Editing a nanobody against the macrophage colony-stimulating factor 1 receptor

The target is an Ig-like C2-type domain of the human macrophage colony-stimulating factor 1 receptor.

Target sequence: AYLNLSSEQNLIQEVTVGEGLNLKVMVEAYPGLQGFNWTYLGPFSDHQPEPKLANATTKDTYRHTFTLSLPRLKPSEAGRYSFLARNPGGWRALTFELTLR

Starting nanobody, numbered sequentially along the chain: QVQLAESGGGLVQPGGSLRLSCSASGGGFRPNEEGWYRQAPGKQRELVASIFRTSSGGTNYADSVKGRFTISRDNVEKRVYLEMNNLKPEDTAVYYCNAPVATTEYWGQGTQVTVSS

No experiment stands behind the structures or binding outcomes here; all are computed predictions.

Trial 1. F29N lowers predicted affinity sharply relative to the starting design. The binder's F29, in CDR1, has no steady target contact, yet with asparagine there the nanobody has no reliable pose. The contacts do not explain the loss, and the start remains the working design.

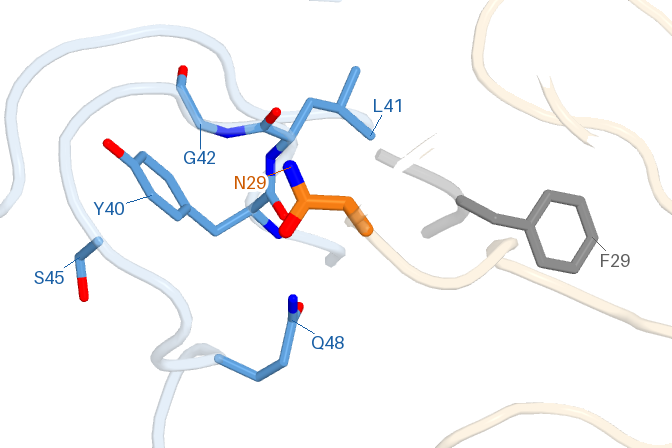
F29N laid onto the earlier pose near target Y40, L41 and Q48, with the old side chain gray, the new one orange and target residues blue. Dashes in these pictures mark polar contacts in a single prediction; only those that persist from model to model count as bonds in the text.

Trial 2. Binding-wise, the N32D variant is predicted to be badly impaired. The binder's N32, in CDR1, hydrogen-bonds to target N37, T39 and S82, including the S82 backbone, and rests against L84. D32 yields no dependable pose. Aspartate keeps the shape but adds a charge and loses the amide's hydrogen-bond donor, which this site probably needs. The edit is dropped.

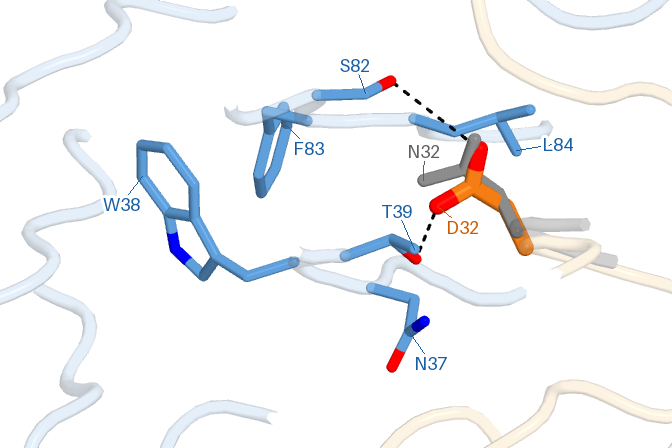
N32D with target N37, T39, S82 and L84.

Trial 3. With P100E, the modelled interaction loses much of its strength against the working design. The binder's P100, in CDR3, lies against target L84 and W91, whereas the glutamate variant cannot be placed with confidence. A carboxylate may suit this hydrophobic patch poorly, and the edit is discarded.

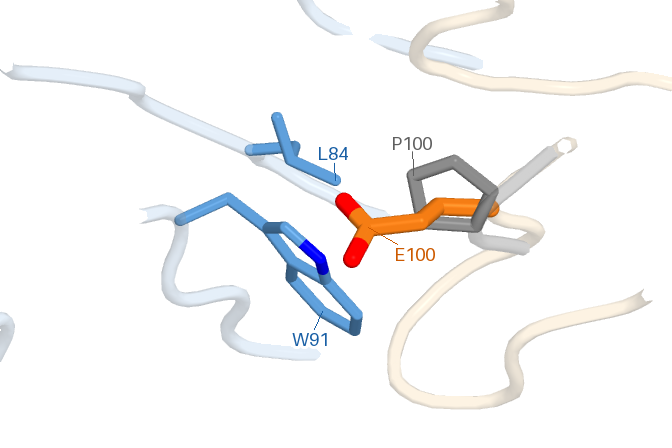
P100E laid onto the earlier pose, with target L84 and W91.

Trial 4. F29N/N32Q/P100K raises predicted affinity and becomes the working design. The binder's Q32 keeps the hydrogen bonds to target N37 and S82, and packs against N37, T39 and L84 while giving up the bond to T39. K100 still lies on L84 and W91, plausibly through its long aliphatic stem, although its charge sits near the like charge of target R86. N29 only grazes target L41 and R80. The binder's R30 loses its bond to the target S45 backbone and its salt bridge to D46, and the binder's E105 loses its bond to W91. No one edit can take the credit, but F29N, so damaging alone, is tolerated in this company.

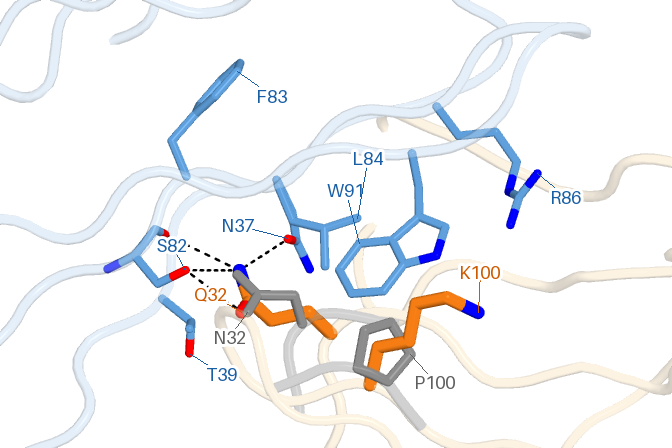
N32Q and P100K with target N37, T39, S82, L84, R86 and W91.

Trial 5. For G57I, computed binding is improved. The binder's G57, in CDR2, scarcely reaches target F36, while isoleucine packs along Q34, G35 and F36. Covering this stretch of strand probably outweighs the lost contact between binder T54 and target N37. G57I joins the working design.

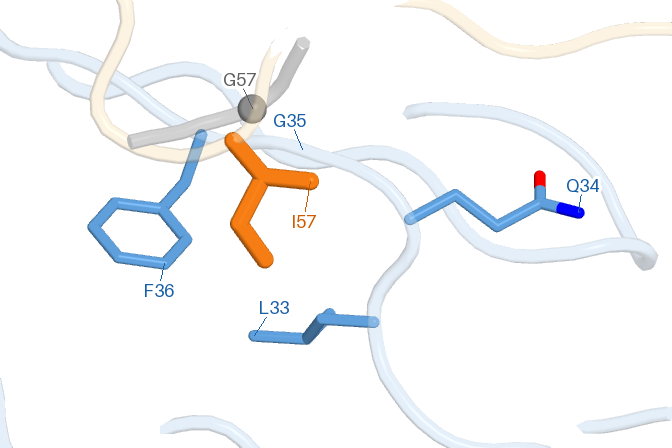
G57I with target Q34, G35 and F36.

Trial 6. The S50W variant is predicted to interact far more weakly than the working design. The binder's S50, in CDR2, only brushes target R86. Tryptophan packs on R86 and Q34, and binder F52 gains contact with target N37. However, the binder's framework loses the Y37 hydrogen bond to R86, the L47 contact with R86 and the N60 contact with Q34. The large ring seems to displace better contacts than it makes, and S50 stays.

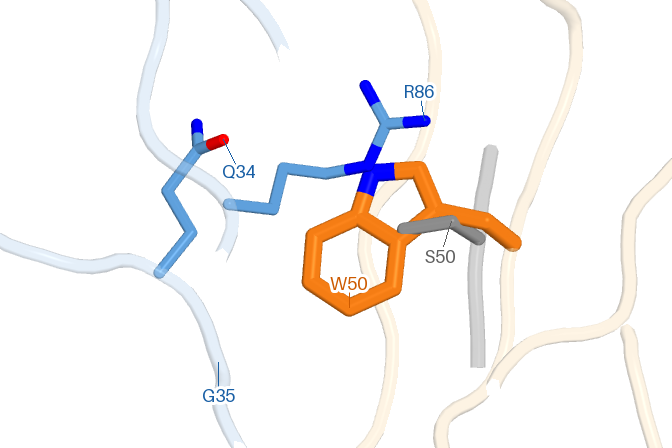
S50W with target Q34, G35 and R86.

Trial 7. S50Y cuts predicted affinity steeply. Tyrosine packs on target R86, and binder F52, V101 and T103 pick up target N37, L41 and A93, respectively. Meanwhile, binder Q32 loses a hydrogen bond and its packing with N37, and binder L47 leaves R86. Both aromatic edits suggest that bulk at 50 shifts the nanobody off its preferred fit. This edit is also dropped.

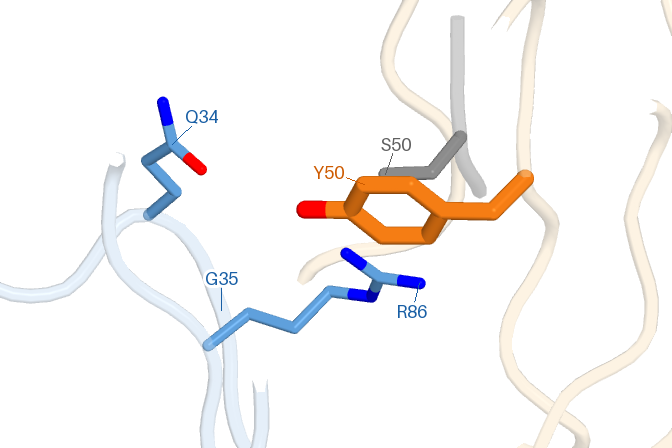
S50Y with target Q34, G35 and R86.

Trial 8. In modelled binding, the T54N variant is essentially unchanged. Either side chain at this CDR2 position only skims target N37. Binder S55 gains a hydrogen bond to the target F36 backbone while binder S56 stops packing on F36, possibly an even exchange. The working design keeps T54.

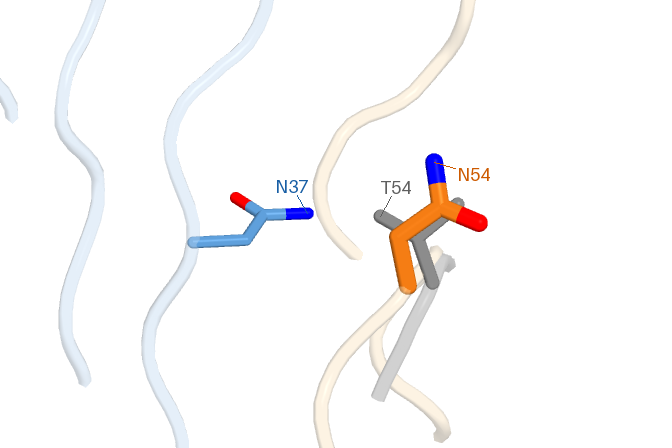
T54N with target N37.

Trial 9. With T103W, the predicted interaction loses strength against the working design. The binder's T103, in CDR3, sits at the fringe of target W91 and A93. Tryptophan extends that faint contact to T95 without packing firmly anywhere. The contacts give no clear cause for the decline, and the edit is not kept.

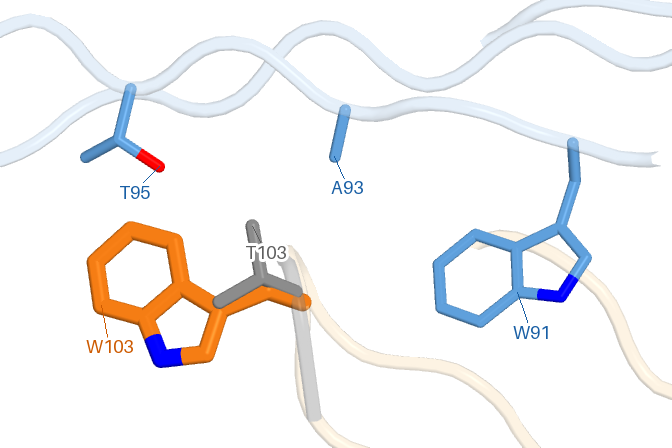
T103W with target W91, A93 and T95.

Trial 10. Q32R/R53H/E105D greatly lowers predicted affinity. In the working design, binder Q32 bonds to target N37 and S82, the backbone of binder R53 in CDR2 bonds to N37, and binder E105 in CDR3 leans on W91. The variant has no trustworthy pose. A long, charged arginine at the closely fitted position 32 is a plausible cause, but the three effects cannot be separated. All are discarded.

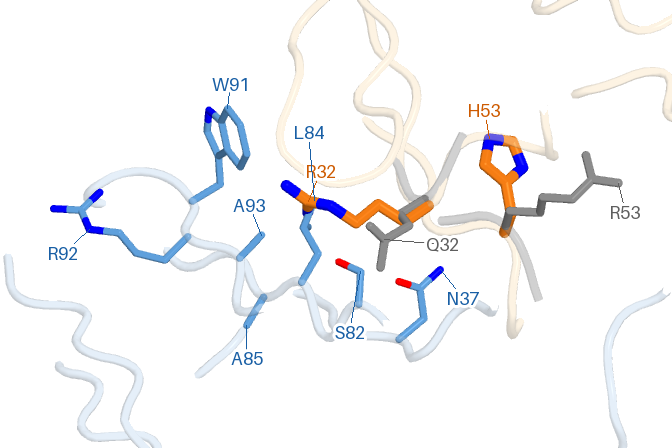
Q32R and R53H laid onto the earlier pose, with target N37, S82, L84 and W91.

Trial 11. For S56K, predicted binding is about the same. The binder's S56, in CDR2, rests on target F36, whereas lysine makes no lasting contact. That contact appears dispensable, but with nothing gained, the working design keeps S56.

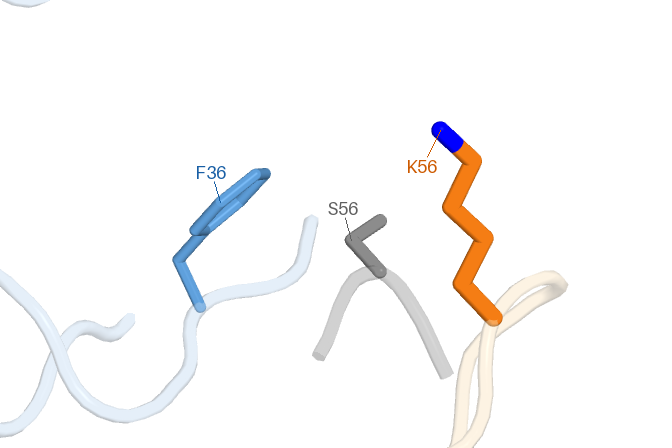
S56K with target F36.

Trial 12. The I57V variant roughly keeps the computed strength of the working design. The binder's I57 covers target Q34, G35 and F36, and the shorter valine retains only Q34. A smaller branched side chain seems sufficient, so the reach to G35 and F36 may matter little. I57 stays.

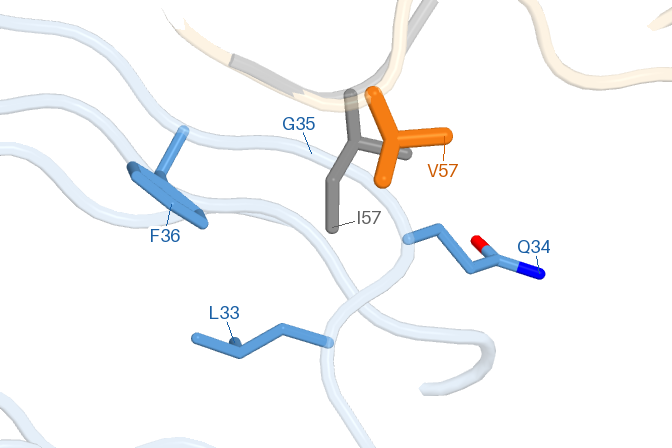
I57V with target Q34, G35 and F36.

Trial 13. I57P/K100R/E105G brings a large drop in predicted affinity. The edits replace binder residues that pack on target Q34 to F36 (I57), L84 and W91 (K100), and W91 again (E105), and no convincing pose emerges. Proline may distort CDR2, and glycine removes a side chain from W91, but no edit is isolated. None is carried forward.

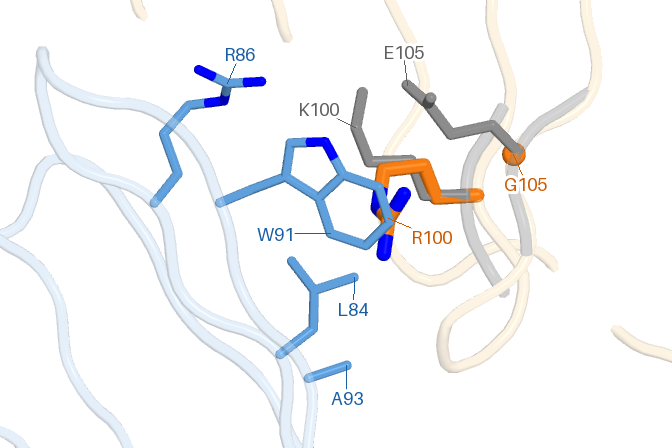
K100R and E105G laid onto the earlier pose, with target L84, R86 and W91.

Trial 14. Binding-wise, the P31I variant is predicted to be improved. Neither residue at this CDR1 position holds a steady target contact. Nearby, however, binder N29 now hydrogen-bonds to the target D46 backbone and to Q48, and packs on Q48, while binder L47 loses contact with target R86. Removing proline's constraint may let CDR1 settle against the target loop. P31I enters the working design.

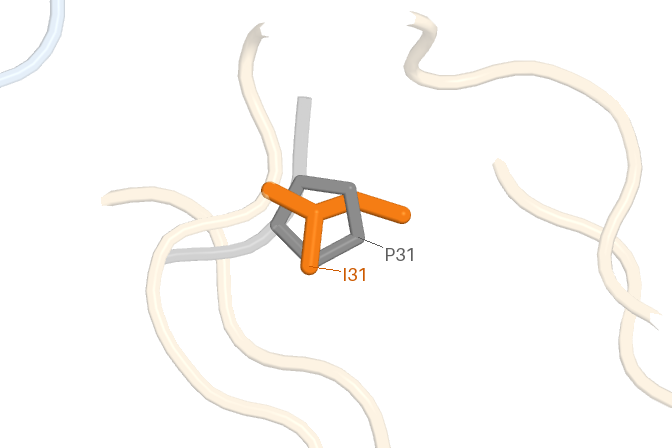
P31I, with no target residue close enough to be drawn.

Trial 15. With E33Q/R53K/T54V, the modelled interaction is weaker than the working design's. The binder's E33, in CDR1, packs on target R86 and forms a salt bridge with it, where glutamine offers only a hydrogen bond. The R53 backbone bond and T54 packing at target N37 fade to glancing contacts. Binder F52 gains N37, but binder R30 loses a backbone bond to target T39. The missing charge pair is a likely contributor, though it is not tested alone. The edits are dropped.

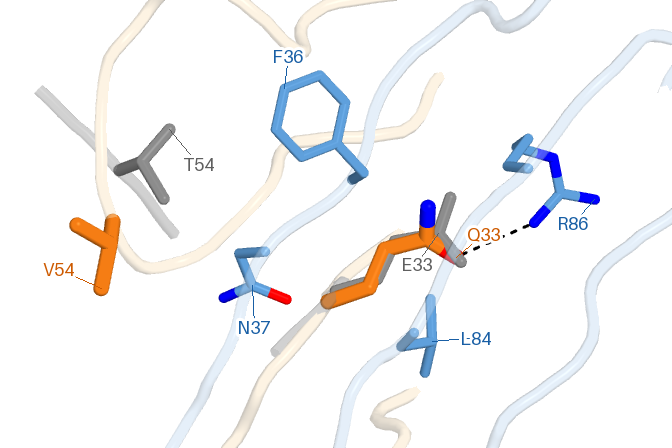
E33Q and T54V with target F36, N37, L84 and R86.

Trial 16. F52P/I57T/A102R lowers predicted affinity severely. In the working design, binder F52 in CDR2 spans target G35, F36, L84 and R86, binder I57 no longer has a steady contact, and binder A102 in CDR3 lightly meets L41, S82, L84, W91, A93 and T95. The variant finds no reliable pose. Losing the aromatic ring or crowding position 102 could each account for this, and none of the edits is kept.

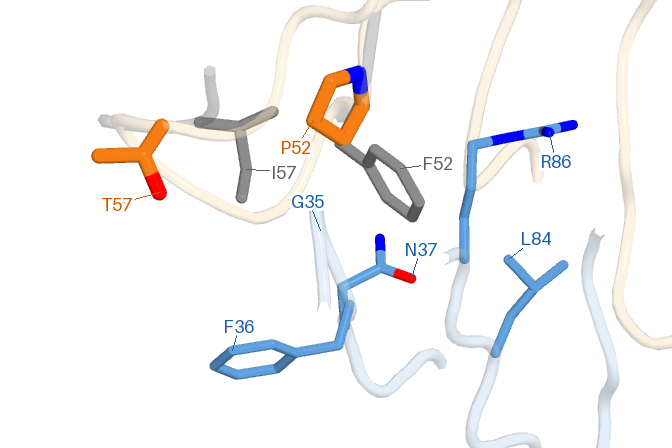
F52P and I57T laid onto the earlier pose, with target G35, F36, L84 and R86.

Trial 17. For A102L, computed binding is heavily impaired. The binder's alanine lies just within reach of target residues including L41, S82, A93 and T95, while leucine leaves the nanobody without a dependable pose. Those light contacts probably mark a tight space with little room for a larger side chain. A102 stays.

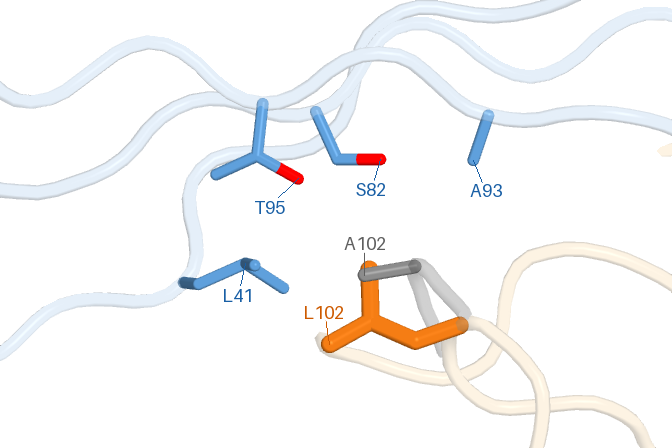
A102L with target L41, S82, A93 and T95.

The best design is the one from trial 14, carrying F29N/P31I/N32Q/G57I/P100K. It is predicted to bind far better than the start, with a confidently modelled interface.

Final sequence: QVQLAESGGGLVQPGGSLRLSCSASGGGNRIQEEGWYRQAPGKQRELVASIFRTSSIGTNYADSVKGRFTISRDNVEKRVYLEMNNLKPEDTAVYYCNAKVATTEYWGQGTQVTVSS

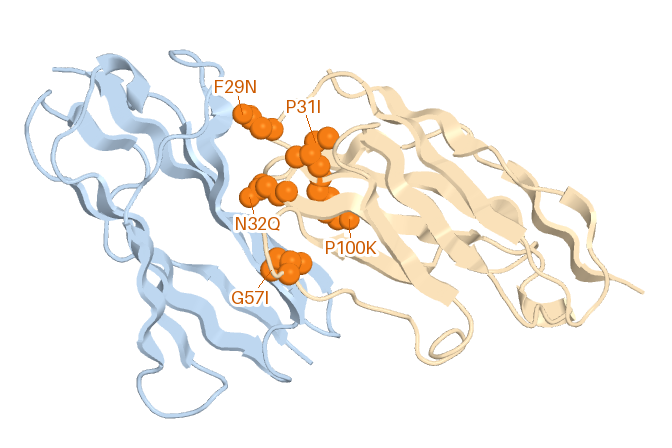
The whole final complex, with the target pale blue, the binder pale orange and the side chains that differ from the start as orange spheres.

The predictions favor a binder that combines hydrogen bonds along the target's strands with packing around L84, R86 and W91. Binder position 32 suits a neutral amide that bonds to target N37 and S82, helped at N37 by the R53 backbone and T54. Target R86 is best met by an acid at binder 33, a hydrogen bond from framework Y37 and an aromatic ring at 52, which also covers G35, F36 and L84. The L84 and W91 patch accepts proline or lysine at binder 100, with E105 packing on W91. At the CDR1 edge, binder R30 engages target T39, L41 and D46, and N29 reaches D46 and Q48 once isoleucine replaces proline at 31. Isoleucine or valine is favored over glycine at binder 57, although its contact does not persist in the final model.

The predictions argue against acids at binder 32 and 100, aromatic bulk at 50 and 103, and enlarging A102. Positions 54 and 56 tolerate the single polar edits tried. Extra contacts appear to help only when they leave the existing fit around target N37 and R86 largely intact.